Target, the flagellar protein FliJ from Listeria: MDLIDELNGKILQNRYQLEEMETKERAFLRSEQEVYMLLQDKDNLYYEMQETFSSGSHSPTLQNQQLELQRIQNQLMEEMDTEKYRIRKERIQLEKQEDDLLLERKLAWEKVENK

Starting antibody Fv, with each chain numbered sequentially: VH: QVQLVQSGAEVKKPGSSVKVSCKASGGTFSSYDISWVRQAPGQGLEYLGEVSLYSGITNYNKKFKGRVTITADKSTSTAYMELSSLRSEDTAVYYCARGSSDDNDNEITLAYWGQGTMVTVSS VL: DVVMTQSPLSLPVTLGQPASISCRSSQSLVTSNGNTYLNWFQQRPGQSPRRLIYKVSNRDSGVPDRFSGSGSGTDFTLKISRVEAEDVGVYYCMQSKQDPPTFGQGTKLEIK

Backbone model:
């Protein structure tokens, strides 16, 4: 009985954590979509700038700023892809943990019923 | 033990769609996520996306976003992958795969694989 | 995306001799929790892929102990201590640190 009460508490805590993690993962996926849309808009703007300046200006300062912006954006994208996978792995862990707890409770109940 | 059984081979025309099913059974120590990976003839492996049979949360390789739809039916433990606007380059064997819930890992590592579904796209 | 590069792409080996397959990633596969997400797969002719090794060096259940994995950071190795006829096939490394998971090109192991 004390074990079953403890397991019930752990199951409720785990379910709460899983719901929070699912909310976090869905929010991250929405933010990721927004970032990709912004990067597409940035690329369209750079294409338009190249068309405007194609006849003359190759300012080294402008080109260096564009290269630095691209580096920062590449680093951001890589960090986002790593964080996305970390969040997904954490959700998977909580899903497995629920199964483990439910099995443990089932086995505990079977011991009580055999008495 | 974990088993993944896929639907049968398909021959499709360009521009059409294909839907492949993957029924999961067994797997006390398995991840709920079902991943999809394809292999063009004589080529390597390419991840398409995944879905959780528990939560229904999906993830797609951005290369295929917009053409691939992955769904799950929790009541039958079945995942589906639909690829639209088919091209001849989509000719491949399509696999579903499932992770092991190894201790301290909870990794999407594609431990268990279905038998594969050949999809041929030809005019 | 993380680029995974295998070498050699073709590996003829004499039965009973060792074999070694290299895999390099375009970035470190170590995460902040200290895990390294590098996996190895075997695909025998006409069959689905089978996972051999996860997290660099952990063999799956049922994988013979002649298979071993090692490496760190960006450089990884799969070794077969004594190649047997059943080891013929294509071997793939895969990273699972960063979305999407990506595979090496494959190494075709053949018996000379």
């Amino acid at each position: 009985m004390d074990l079953i009460d403890e397991l019930n508490g752990k199951i409720l805590q785990n379910r709460y954590q899983l719901e929070e993690m699912e909310t976090k993962e869905r929010a991250f996926l929405r933010s990721e979509q927004e970032v990709y849309m912004l990067l597409q808009d940035k690329d369209n703007l750079y294409y338009e700038m190249q068309e405007t300046f194609s006849s003359g200006s190759h300012s080294p300062t402008l080109q260096n700023q564009q290269l630095e912006l691209q580096r920062i954006q590449n680093q951001l994208m890589e960090e986002m892809d790593t964080e996305k996978y970390r969040i997904r792995k954490e959700r998977i862990q909580l899903e497995k943990q629920e199964d483990d707890l439910l099995l443990e409770r089932k086995l505990a109940w079977e011991k009580v019923e055999n008495k | 033990q974990v088993q993944l059984v896929q639907s049968g081979a398909e021959v499709k025309k360009p521009g059409s769609s294909v839907k492949v099913s993957c029924k999961a059974s067994g797997g006390t120590f398995s991840s709920y996520d079902i991943s999809w990976v394809r292999q063009a003839p004589g080529q390597g492996l390419e991840y398409l996306g995944e879905v959780s049979l528990y939560s229904g949360i999906t993830n797609y390789n951005k290369k295929f976003k917009g053409r691939v739809t992955i769904t799950a039916d929790k009541s039958t433990s079945t995942a589906y992958m639909e690829l639209s606007s088919l091209r001849s380059e989509d000719t491949a064997v399509y696999y579903c795969a499932r992770g092991s819930s190894d201790d301290n890992d909870n990794e999407i590592t594609l431990a268990y694989w279905g038998q594969g579904t050949m999809v041929t796209v030809s005019s | 995306d993380v680029v995974m590069t295998q070498s050699p792409l073709s590996l003829p080996v004499t039965l009973g001799q060792p074999a070694s397959i290299s895999c390099r990633s375009s970035q470190s596969l170590v995460t902040s929790n200290g895990n390294t997400y590098l996996n190895w797969f075997q695909q025998r002719p006409g069959q689905s892929p089978r996972r051999l090794i996860y997290k660099v060096s952990n063999r799956d259940s049922g994988v013979p102990d002649r298979f071993s994995g090692s490496g760190s950071g960006t450089d990884f190795t799969l070794k077969i201590s004594r190649v047997e006829a059943e080891d013929v096939g294509v071997y793939y490394c895969m990273q699972s640190k960063q979305d999407p998971p990506t595979f090496g090109q494959g190494t075709k192991l053949e018996i000379k």

All structures and binding effects are computed by a model, not measured.

## Trial 1

Heavy-chain Y32N + light-chain S96E is computed to be favorable and becomes the baseline. In CDR-H1, asparagine keeps the hydrogen bond to target D99 but gives up the ring's packing against E95 and D99. In CDR-L3, glutamate retains the serine's contacts and adds a hydrogen bond to target Y85. That bond may help, although the two effects cannot be separated.

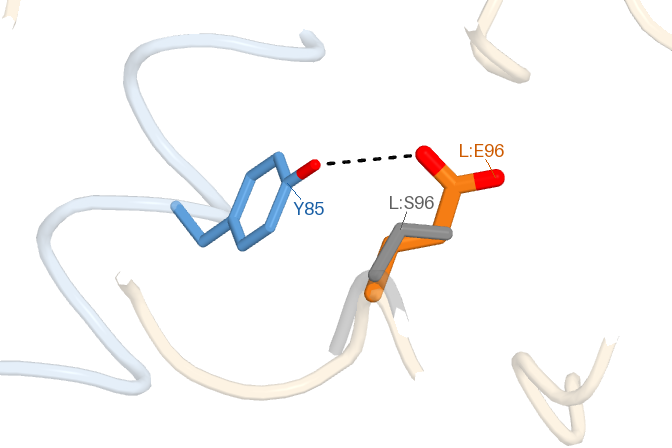
Light-chain S96E beside target Y85, with the old side chain gray, the new one orange and the target blue. Each close-up shows one of several predicted models, with close polar atoms joined by dashes; a bond that most other predictions lack is treated as absent in the text.

## Trial 2

Heavy-chain Y54R is predicted to be beneficial and is carried forward. Like tyrosine, this CDR-H2 arginine lies against target L18 and E95, but it turns a hydrogen bond with E98 into a salt bridge. A long, positively charged side chain appears well suited to this acidic patch.

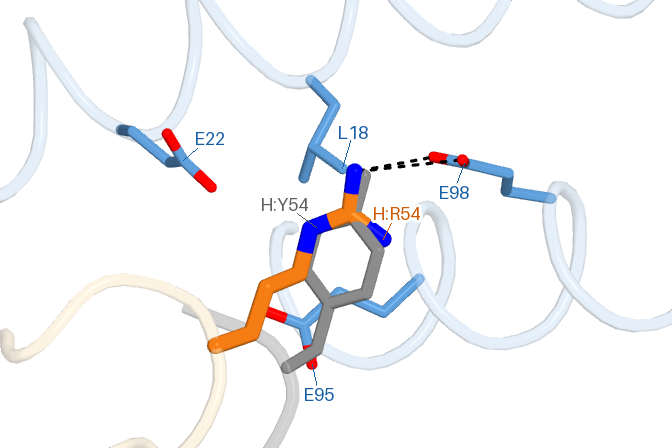
Heavy-chain Y54R with target L18, E22, E95 and E98.

## Trial 3

Heavy-chain N59Q + light-chain Q98R is far inferior by the score, so the baseline stands. The heavy-chain glutamine leaves target K84 for L29. The light-chain arginine pairs with target D81 and touches M77 but forfeits the hydrogen bond to T82. The antibody shifts, suggesting that the new salt bridge comes at the expense of the overall fit.

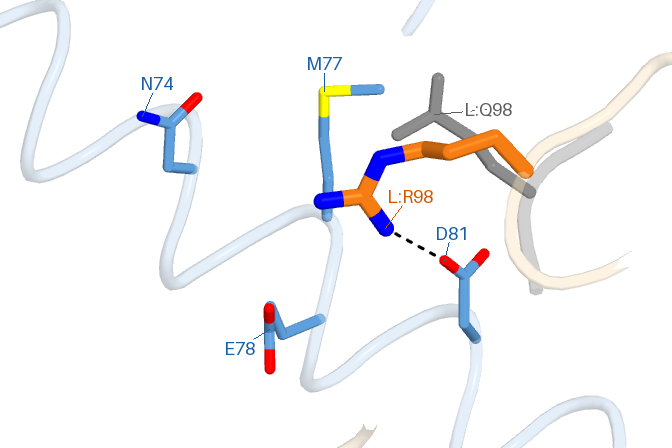
Light-chain Q98R with target N74, M77, E78 and D81, the old binder overlaid on the new pose.

## Trial 4

Heavy-chain N32P is computed to be unfavorable and is dropped. Proline still touches target E95 but cannot donate the hydrogen bond that asparagine supplies. A salt bridge from heavy-chain D103 to target K96 also disappears, so the rigid residue may disturb neighboring loops.

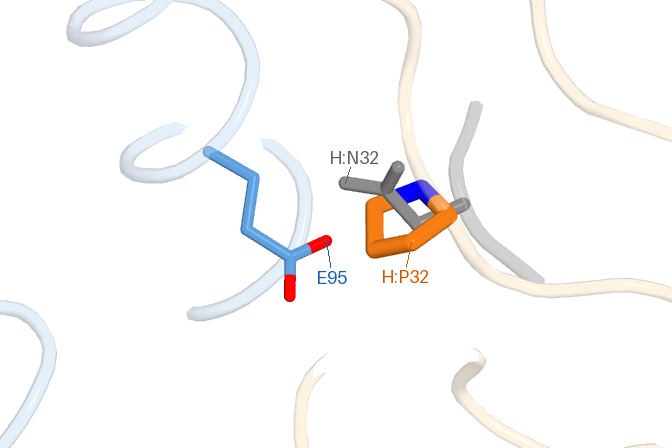
Heavy-chain N32P beside target E95.

## Trial 5

For heavy-chain I57M + light-chain D99R, the predicted effect is deleterious, and neither is kept. As the antibody moves, methionine trades target E22 and R26 for F28, L29 and I87. The light-chain charge reversal removes a salt bridge to target K84 and a backbone hydrogen bond to D81, and it places arginine near R88. Repulsion there plausibly contributes.

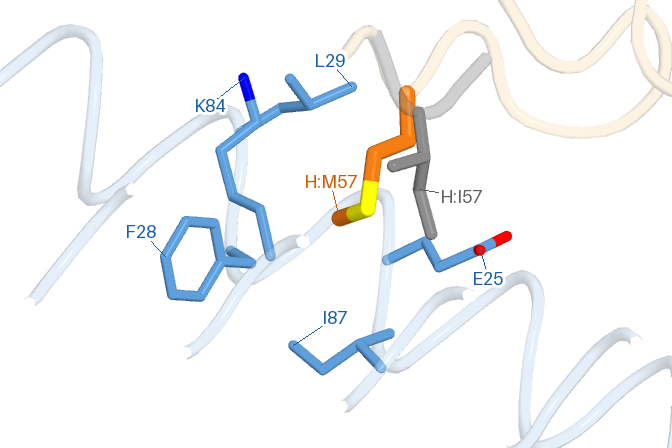
Heavy-chain I57M with target E25, F28, L29, K84 and I87, the old binder overlaid on the new pose.

## Trial 6

Heavy-chain N32P + D33Y is inferior by the score and is set aside. In an altered pose, proline moves from target E95 to I92. Tyrosine rests against target R88 and I92 and hydrogen-bonds to R91, but the aspartate's salt bridges to both arginines are gone. Because the proline is unfavorable alone, the tyrosine's share is uncertain.

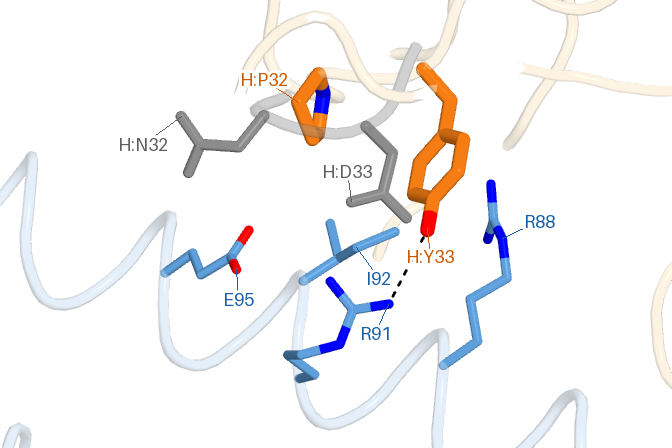
Heavy-chain N32P + D33Y with target R88, R91, I92 and E95.

## Trial 7

Heavy-chain R54N + N59Q is predicted to be strongly deleterious, leaving the baseline in place. The short asparagine scarcely reaches target E95 and loses both the L18 contact and the E98 salt bridge. Glutamine moves its hydrogen bond from target K84 to E25. Losing the arginine probably matters, given its predicted benefit in trial 2.

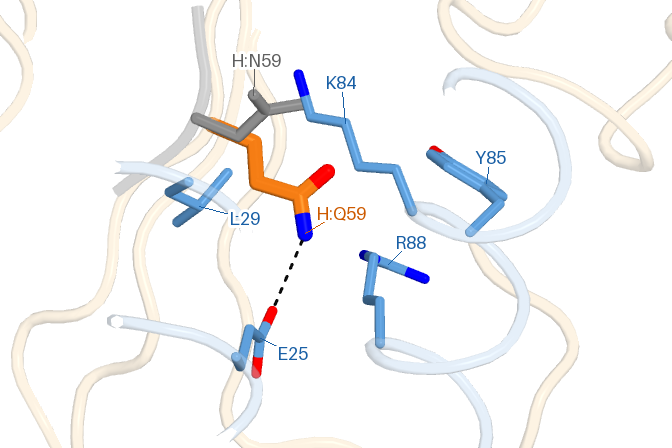
Heavy-chain N59Q with target E25, L29, K84, Y85 and R88.

## Trial 8

Heavy-chain N59Q + light-chain D99I is computed to be roughly neutral and is not adopted. Glutamine again bonds to target E25. Isoleucine preserves the backbone hydrogen bond to target D81 and the packing against D81, K84 and Y85. It sacrifices the K84 salt bridge but removes a negative charge near target E32 and D81, changes that may cancel. Heavy-chain N59Q is thus tolerated here and need not be the cause of the large drops in trials 3 and 7.

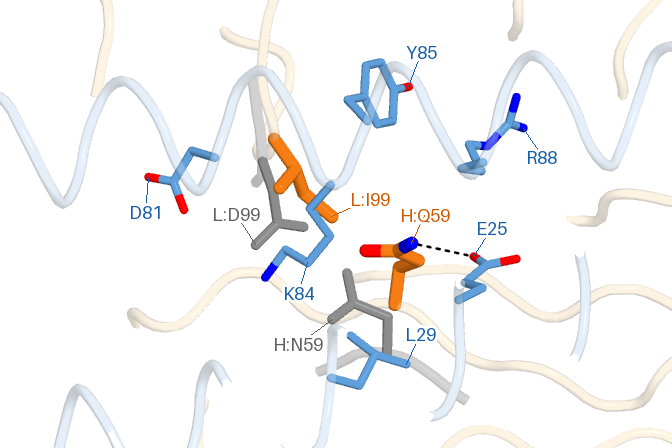
Heavy-chain N59Q + light-chain D99I with target E25, L29, D81, K84, Y85 and R88.

## Trial 9

Heavy-chain N32Y + S101Y is superior by the score and becomes the baseline. The restored CDR-H1 tyrosine lies against target E95 and D99 and hydrogen-bonds to the latter. In CDR-H3, a backbone hydrogen bond to target K96 gives way to tyrosine packing against I92 and K96. Both rings probably cover more of the helix, but neither can be credited alone.

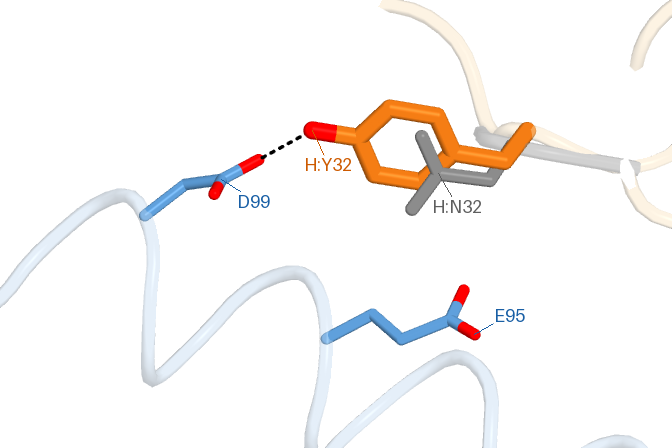
Heavy-chain N32Y with target E95 and D99.

## Trial 10

Heavy-chain S55K + T109R is computed to be highly unfavorable and is discarded. Lysine adds a salt bridge to target E22 while keeping the backbone hydrogen bond to R26. Arginine, however, brings positive charge close to target R88, which threonine only grazes. Repulsion may outweigh the new pairing, although extra bulk at heavy-chain position 55 could also be costly.

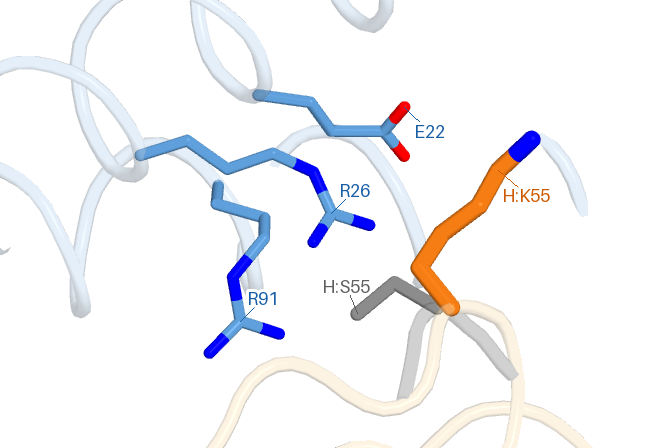
Heavy-chain S55K with target E22, R26 and R91.

## Trial 11

The prediction for light-chain Y37G + P101V is about neutral, and the baseline is retained. Glycine gives up the CDR-L1 contact with target K89, while valine takes over proline's contact with Y85. Neither original side chain seems essential, though new heavy-chain hydrogen bonds to target R88, E95 and D99 may mask a loss.

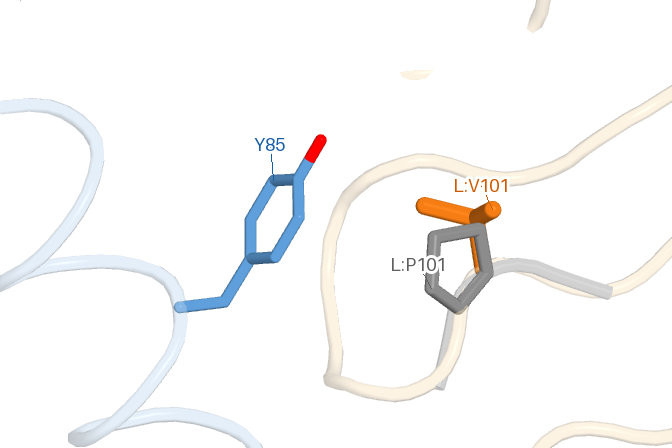
Light-chain P101V beside target Y85.

## Trial 12

Heavy-chain E107T + light-chain E96S is predicted to be severely deleterious, so both glutamates stay. In the baseline, each forms a salt bridge with target K89, and heavy-chain E107 also pairs with target R88 and touches I92. The shorter, uncharged replacements merely brush target Y85. This suggests that the basic patch needs acidic partners, without showing which matters more.

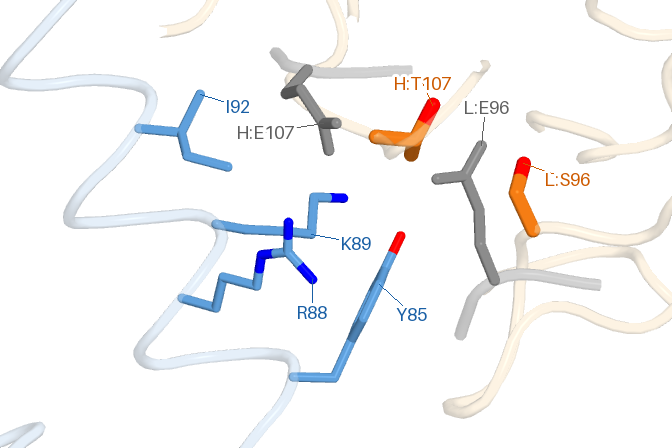
Heavy-chain E107T + light-chain E96S with target Y85, R88, K89 and I92.

## Trial 13

By the score, heavy-chain D33L + light-chain Q98V is inferior, and it is not kept. Leucine maintains contact with target I92 but cannot form the salt bridges to R88 and R91. Valine still touches target D81 but loses the hydrogen bonds to E78 and T82. Nonpolar packing appears insufficient at one or both sites.

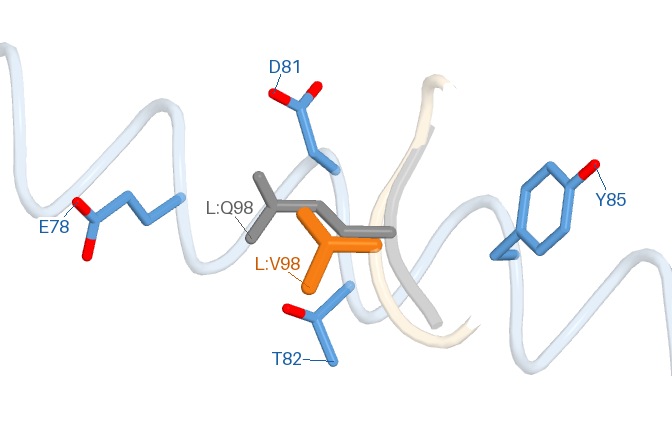
Light-chain Q98V with target E78, D81, T82 and Y85.

## Trial 14

Heavy-chain S52T + S55Y is computed to be very unfavorable and is rejected. In the baseline, the first serine lies at the edge of contact with target R91 and E95, and the second makes a backbone hydrogen bond with R26. The variant cannot be placed reliably on the target, so its contacts offer no explanation. Crowding in CDR-H2 is only a possibility.

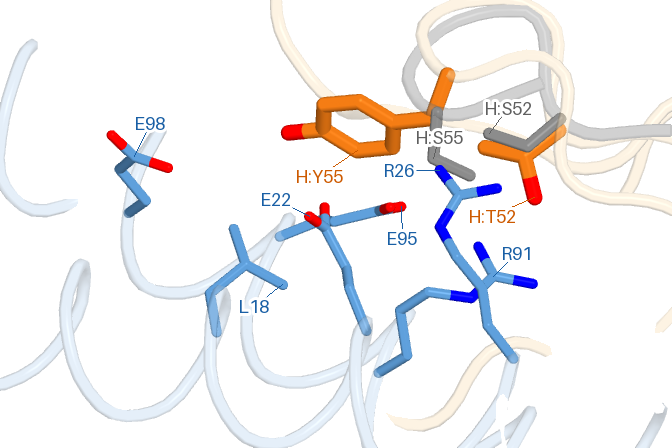
Heavy-chain S52T + S55Y overlaid on the baseline pose, with target L18, E22, R26, R91, E95 and E98.

## Trial 15

Heavy-chain D105L is predicted to be essentially neutral and is not adopted. Aspartate forms a salt bridge with target K96 but sits near the like-charged D100. Leucine removes both interactions and lies against target K96 and Q97, apparently an even exchange.

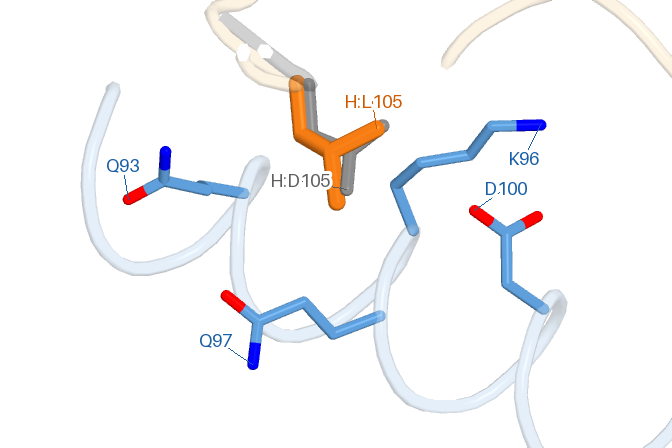
Heavy-chain D105L with target Q93, K96, Q97 and D100.

## The resulting design

The best design is that of trial 9, which is far superior to the start by the score and has a confidently predicted interface. It carries heavy-chain Y54R + S101Y and light-chain S96E, with heavy-chain position 32 back at tyrosine.

Final sequence: VH: QVQLVQSGAEVKKPGSSVKVSCKASGGTFSSYDISWVRQAPGQGLEYLGEVSLRSGITNYNKKFKGRVTITADKSTSTAYMELSSLRSEDTAVYYCARGSYDDNDNEITLAYWGQGTMVTVSS VL: DVVMTQSPLSLPVTLGQPASISCRSSQSLVTSNGNTYLNWFQQRPGQSPRRLIYKVSNRDSGVPDRFSGSGSGTDFTLKISRVEAEDVGVYYCMQEKQDPPTFGQGTKLEIK

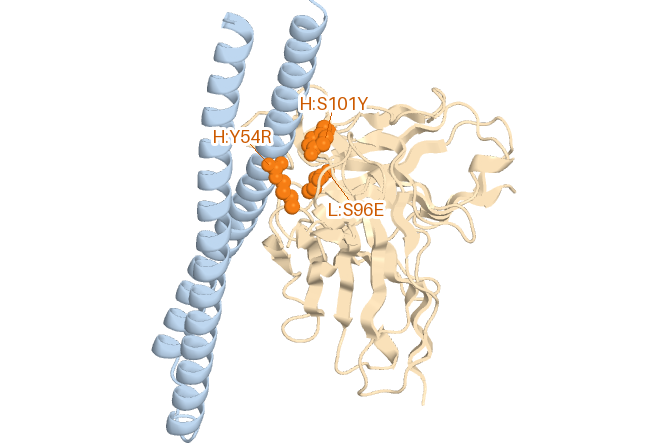
The final complex, with the target pale blue, the antibody pale orange and side chains that differ from the start as orange spheres.

The predictions favor a binder that matches the charged patches along the FliJ helices. The basic patch of target R88, K89 and R91 is met by acidic side chains: heavy-chain D33, E50 and E107 and light-chain E96. The acidic patch of target E95, E98 and D99 favors arginine at heavy-chain position 54, the only gain traced to a single substitution. Around these charges, the favored design places heavy-chain Y32 against target E95 and D99, heavy-chain Y101 against target I92 and K96, and the polar light-chain Q98 beside target E78 and T82.

The predictions argue against proline at heavy-chain position 32. On the less direct evidence of paired substitutions, they also disfavor positive charge near target R88, removal of the acids facing the basic patch, replacement of light-chain Q98, and larger residues at heavy-chain positions 52 and 55. Hydrophobic replacements appear tolerated, without predicted gain, at heavy-chain D105 and light-chain D99, where a nearby like charge may already offset the salt bridge.